Mutating a minibinder against thioredoxin

The target was thioredoxin from Micrococcales, with this sequence: MTAKATTSATFEQDVLQADGPVLVDFWAEWCGPCRMVSPVLDEIAAENPDKITVLKLNVDENPDLAMKYQITSIPAMKVFDKGEVKTSIIGAKPKFALEQDLADYLK

The starting minibinder had this sequence: MSREEALKIVEEIGEYVFEQTGIPNLLKLDNPEVVESLIDLARKFMDAKSKEEQEKPLEEIEKLFDKHGISPNVYFMARIVLKQYKRR

Co-folded model of the target and the binder:
Amino acid sequence: MTAKATTSATFEQDVLQADGPVLVDFWAEWCGPCRMVSPVLDEIAAENPDKITVLKLNVDENPDLAMKYQITSIPAMKVFDKGEVKTSIIGAKPKFALEQDLADYLK
Amino acid sequence: MSREEALKIVEEIGEYVFEQTGIPNLLKLDNPEVVESLIDLARKFMDAKSKEEQEKPLEEIEKLFDKHGISPNVYFMARIVLKQYKRR
């Protein structure tokens, strides 16, 4: 299942006011490594539907959010919980490494 | 877009880069070729009428920065500032 997009218009509701942890995947069309990470995140979300939500944010289309959350390279992932960034993950990683980074949410 | 307007965008790129990384403002580089090229490319980006036309100046900025040893992170930040201006 492919994770849904979030945008500047929907981010408050989708992410900041969400009832549980939300991983936001910061990506762009030109980012080759982003295409490698995205299906892994989709897989993790599908395996843990009650534990974490994965959303995607296109930085070319939503540069204001990229600036606000200090994204300086992609792929980048940030886990939001209770309206705050709790975890930042930078760079492409295999599934097992991402699961380790997310362990607090996936238990 | 006027050169003066493009220069303001380049100034904002330099300020944003400094805020994020501490790297000195791009306008203070000892290479006026980089500054003038970036101004020209920012003008081309802002004047572009389609997403396809926008990508060419951005690719040229990437090449300009790479040629002069400027970090890919600085290119990413320049891209984001330009996209923010275009979105207005």

All structures and binding outcomes here are predictions from modeled complexes, not measurements.

The first design combined R79M, Q84V and R87I in the binder's fourth helix, and the predicted effect on binding was strongly unfavorable. Originally, R79 lay against target W30 and formed a salt bridge with target D60. Q84 touched target P63, D64 and M67 and hydrogen-bonded to the D64 backbone, while R87 reached target S8, P63 and D64. The hydrophobic replacements could not supply the polar interactions, and no reliable pose emerged. No single mutation could be blamed.

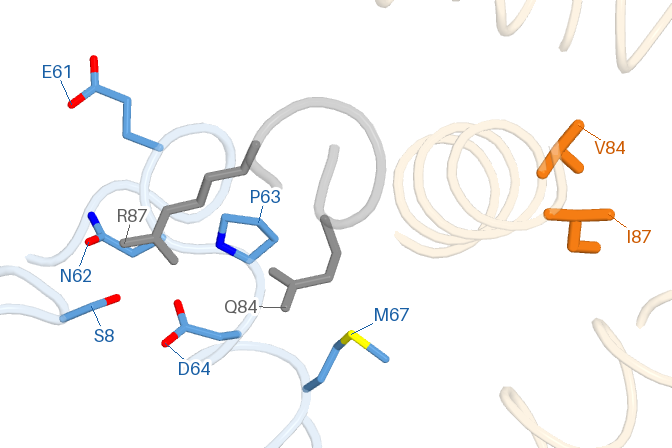
Q84V and R87I laid onto the earlier pose near target S8, P63, D64 and M67, with old side chains gray, new ones orange and target residues blue. These views use one predicted model apiece and draw its polar contacts as dashes; some don't hold up in repeat predictions, and the text doesn't count them.

A binder carrying K83L, also in the fourth helix, was predicted to outperform the starting design. Lysine had rested against target D60 and P63 without forming a salt bridge, and leucine kept the same neighbors. A compact hydrophobic side chain probably suited the proline ring better than a flexible, charged one. K83L was carried forward.

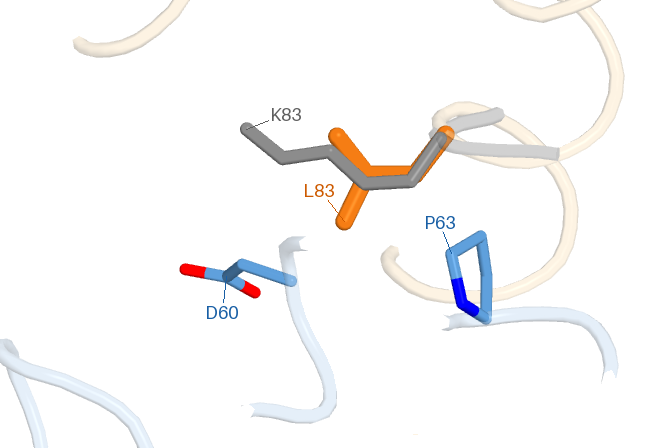
K83L beside target D60 and P63.

With R79E, the modeled interface became far weaker than in the best design so far. Arginine had met target W30 and paired with target D60, whereas the glutamate variant had no dependable placement. The charge reversal would put two acids close together, likely replacing attraction with repulsion.

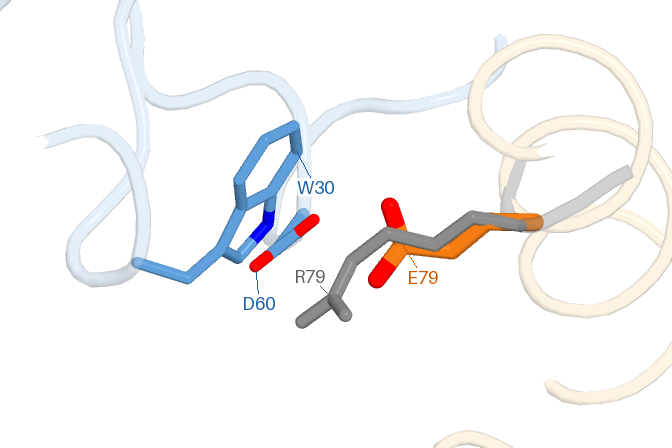
R79E with target W30 and D60.

Q84A came out roughly neutral for predicted affinity. Alanine kept the contact with target P63 but gave up D64 and M67, including the backbone hydrogen bond. Those interactions apparently added little overall, perhaps because a hydrogen bond to the target only replaces one to water. The mutation was not adopted at this point.

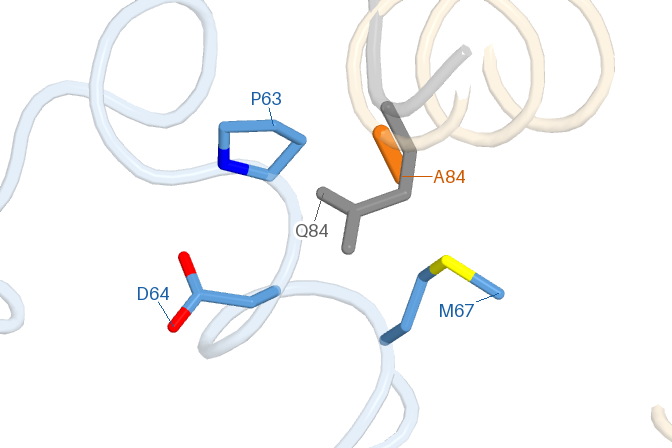
Q84A near target P63, D64 and M67.

Together, K51Q, F76H and R87N had a sharply unfavorable effect on predicted binding. Binder K51, in the third helix, had formed a salt bridge with target E61, as R87 had with target D64. F76, in the fourth helix, had nestled among target W30, V59, I71, T72, S73 and I74. No convincing complex was found. Removing these charges and putting polar histidine into a largely hydrophobic site could both have contributed.

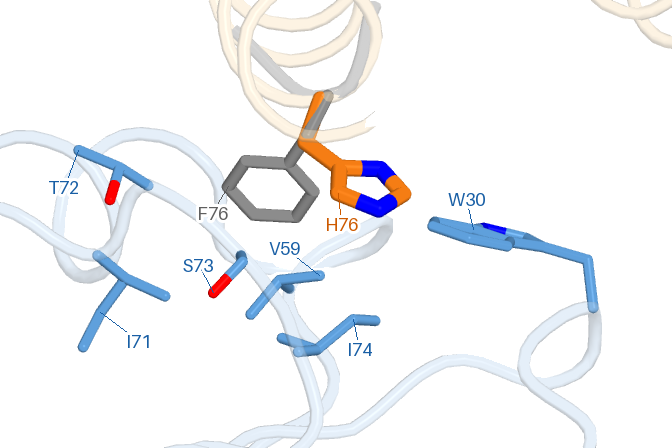
F76H laid onto the earlier pose among target W30, V59 and I71 through I74.

The R87P design fell far short of the best design so far in predicted binding. Arginine had touched target P63 and paired with target D64, but proline made no lasting contact. Proline also lacks the backbone NH that a helix uses for hydrogen bonding, so it may have disturbed the end of the fourth helix as well.

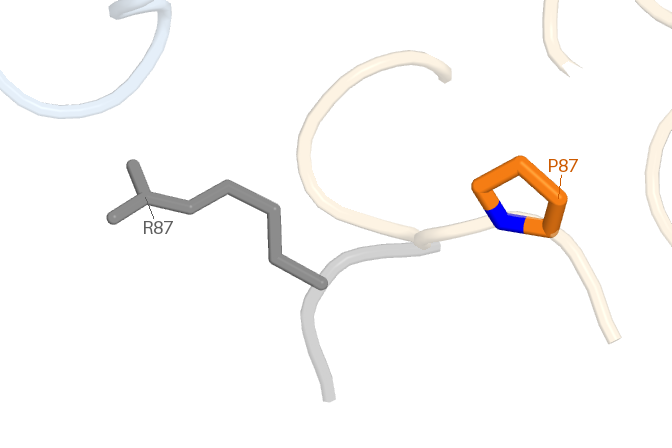
R87P with the old binder laid onto the new pose and no target residue close enough to draw.

Under L83Y, the computed interface weakened greatly. Tyrosine touched target D60 and P63 just as leucine had, so the contacts did not explain the drop. One possibility is that a broad, rigid ring fitted this spot less well than an aliphatic chain.

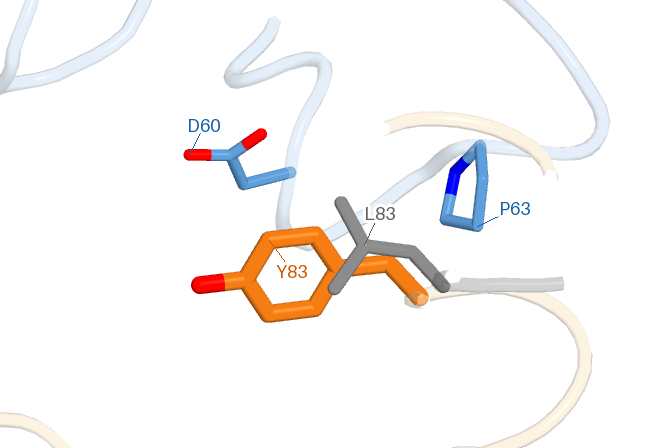
L83Y beside target D60 and P63.

L38F, in the binder's second helix, was predicted to enhance affinity. Neither leucine nor phenylalanine made steady contact with the target, but binder V81 now reached target M67. The larger side chain may have adjusted the binder's internal packing and, through it, the presentation of the fourth helix. L38F joined K83L in the best design so far.

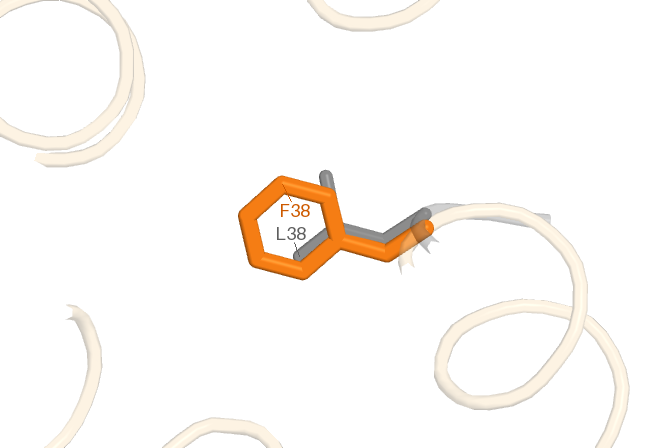
L38F, with no target residue close enough to draw.

The predicted effect of combining Q20K, F76L and M77Q was very unfavorable. In the binder's first helix, Q20 had rested on target Q70 and T72, which lysine only grazed. L76 lost phenylalanine's reach to target V59, and Q77 traded packing against target T72 for a hydrogen bond to the target I71 backbone. Binder Y75 and R79 gained packing on target W30 and D60, respectively, but binder I80, V81 and Q84 lost their respective contacts with target V59, M67 and P63. The new interactions apparently did not make up for the looser fit.

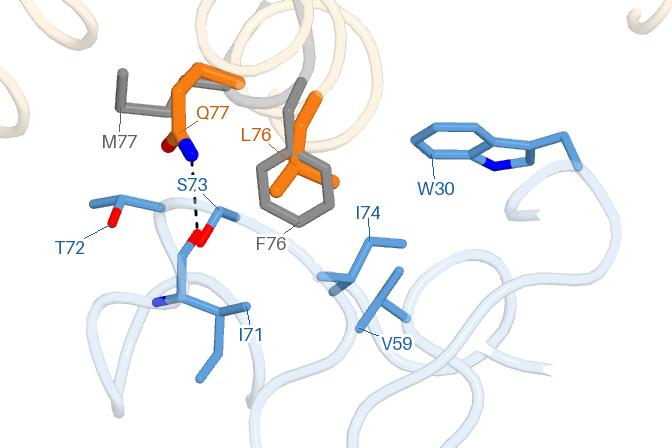
F76L and M77Q near target W30, V59 and I71 through I74.

A design with Y16W, Q20I and F76L was expected to bind much less well than the best design so far. In the first helix, W16 retained tyrosine's contact with target M67, while I20 kept target Q70 but lost T72. L76 again missed target V59. Binder I80 also lost that valine, and binder Q84 lost target M67. The recurring gap suggested that leucine was too short for position 76, although the other mutations could have mattered too.

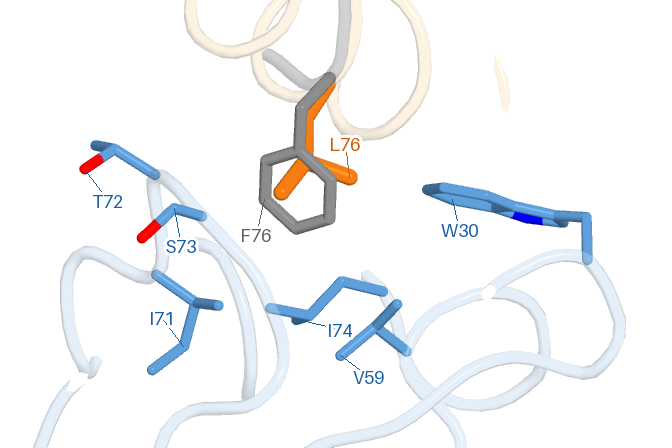
F76L among target W30, V59 and I71 through I74.

With V81F, Q84A and R87Q, all in the fourth helix, the modeled interface grew stronger. F81 offered target M67 an aromatic ring in place of a small valine, a pairing that often suits methionine. A84 and Q87 touched only target P63, giving up the hydrogen bonds to the target D64 and E61 backbones and the salt bridge with D64. Binder T21 gained a contact with target T72. Since Q84A alone had been neutral, V81F was a plausible source of the gain, but it was not isolated. All three mutations were carried forward.

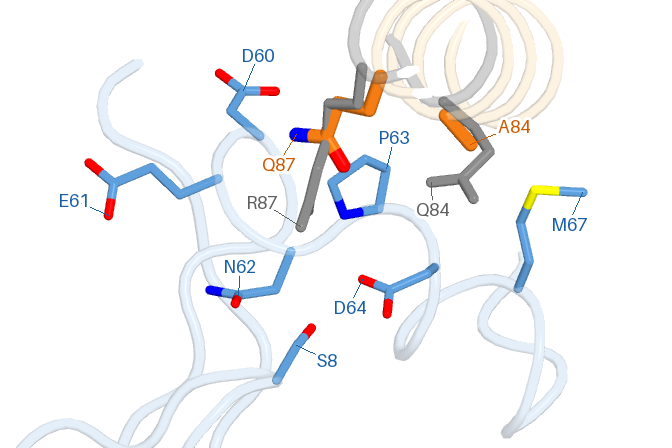
R87Q and Q84A near target E61, P63, D64 and M67.

A84W left predicted affinity about unchanged and was not kept. Alanine had touched only target P63, while tryptophan also reached D64 and M67. Together with the earlier Q84A result, this suggested that the position accepted very different sizes and that more contact there need not improve binding.

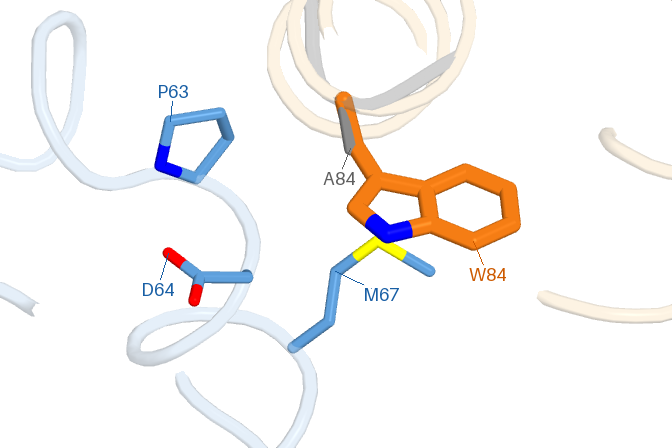
A84W near target P63, D64 and M67.

The combination T21V, M77F and R79L was computed to be highly unfavorable for binding. Binder T21, in the first helix, and M77 had both leaned on target T72, while R79 had engaged target W30 and D60. The variant settled into no trustworthy pose. Losing the salt bridge was a likely factor, though crowding around T72 could not be excluded.

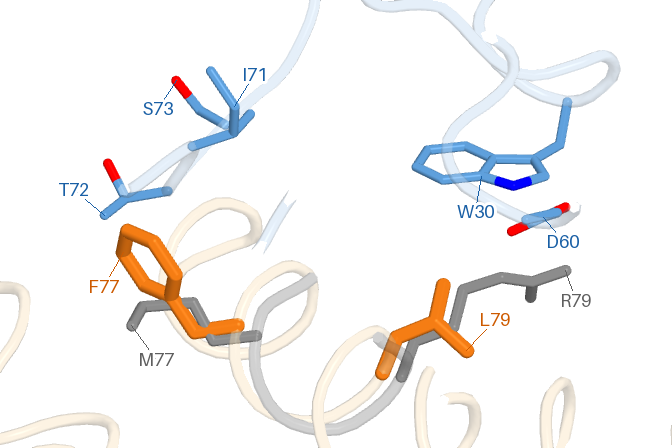
R79L and M77F laid onto the earlier pose near target W30, D60 and T72.

A binder with Y16F, A42I and F76L trailed the best design so far by a wide margin in predicted binding. F16 still met target M67, and position 42, in the second helix, had no steady target contact before or after. L76 once more lacked target V59. Binder K51 formed a salt bridge with target E61, while binder T21 lost target T72. F76L was again a suspect, but isoleucine could also have strained the binder's fold.

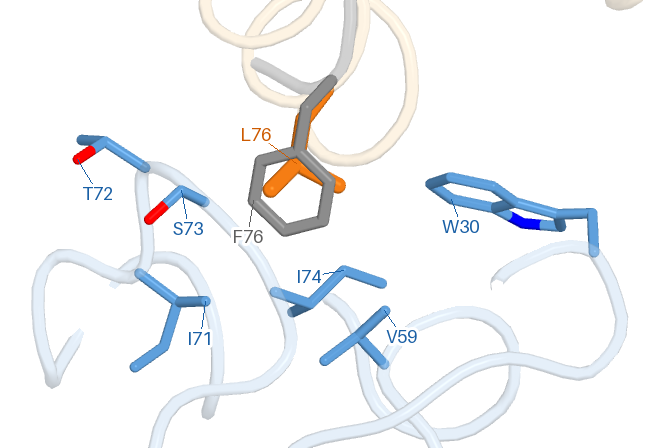
F76L with target W30, V59 and I71 through I74.

Under R79G, L83M and A84R, the predicted interaction became much weaker. Previously, R79 had engaged target W30 and D60, L83 had covered D60 and P63, and A84 had touched P63. No reliable arrangement was found for the variant. Glycine removed the arginine side chain entirely and tends to destabilize helices, which may explain the result, although the other changes were not tested separately.

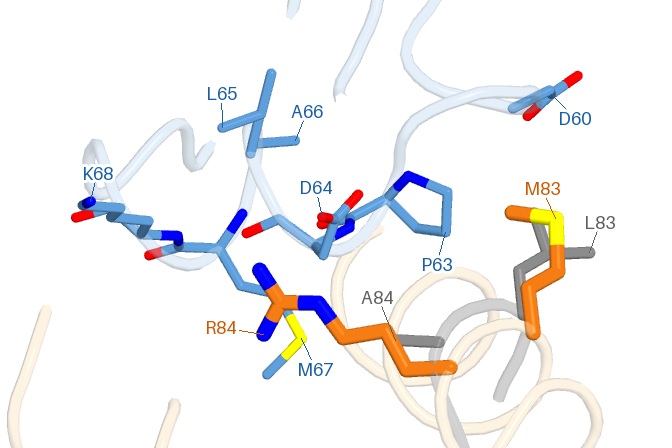
A84R and L83M laid onto the earlier pose near target D60, P63, D64 and M67.

R79L alone sharply reduced predicted affinity. Leucine still lay against target W30 but could not form the salt bridge with target D60. Binder L83 also lost D60, and binder T21 lost target T72. Hydrophobic contact with the tryptophan was apparently not enough. Every design that replaced R79 had fared badly, consistent with a need for its positive charge and reach.

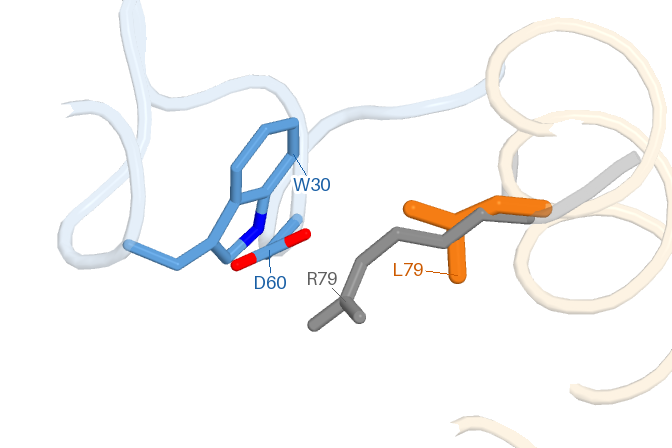
R79L beside target W30 and D60.

The predicted effect of Q20N, F76I and A84M was unfavorable. Binder Q20 had rested on target Q70, whereas the shorter asparagine only brushed Q70 and T72. I76 retained target W30 and S73 but lost V59, I71, T72 and I74. M84 extended from target P63 to D64 and M67, and binder Y75 picked up target W30. Poorer filling of the site around position 76 was a plausible cause, though the contacts did not explain why the decline was milder than in the F76L designs.

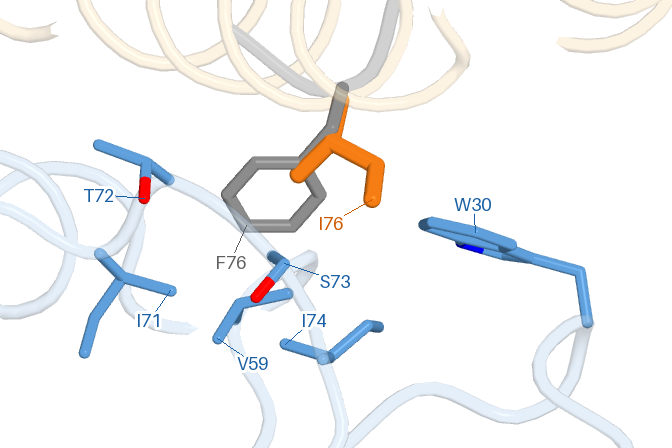
F76I among target W30, V59 and I71 through I74.

The best design overall carried L38F, V81F, K83L, Q84A and R87Q and was predicted to bind far better than the start, with a confidently modeled interface.

Its sequence was: MSREEALKIVEEIGEYVFEQTGIPNLLKLDNPEVVESFIDLARKFMDAKSKEEQEKPLEEIEKLFDKHGISPNVYFMARIFLLAYKQR

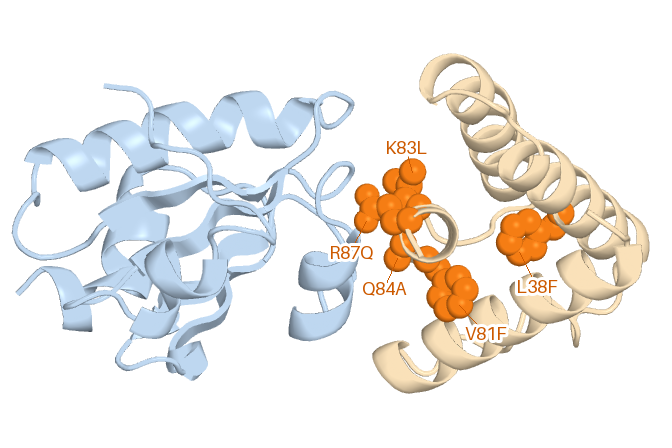
The whole final complex, with the target pale blue, the binder pale orange and side chains that differ from the start as orange spheres.

For this target, the predictions favored an interface carried mainly by the binder's fourth helix. They most clearly supported arginine at 79, lying against target W30 and pairing with D60. They also favored phenylalanine at 76, spanning target W30, V59 and I71 through I74, although its replacements were only tested in combinations. Around target P63 and M67, the preferred surface was hydrophobic, with binder I80, F81 and L83. Binder Y16, Q20, T21 and M77 added contacts along target M67, Q70 and T72, and binder N73 hydrogen-bonded to the T72 backbone. Away from the interface, phenylalanine at 38 appeared to help indirectly.

Position 84 tolerated alanine, glutamine or tryptophan, and glutamine served at 87 without a salt bridge. The predictions argued against acidic or uncharged residues at 79, smaller or more polar residues at 76, tyrosine at 83 and proline at 87.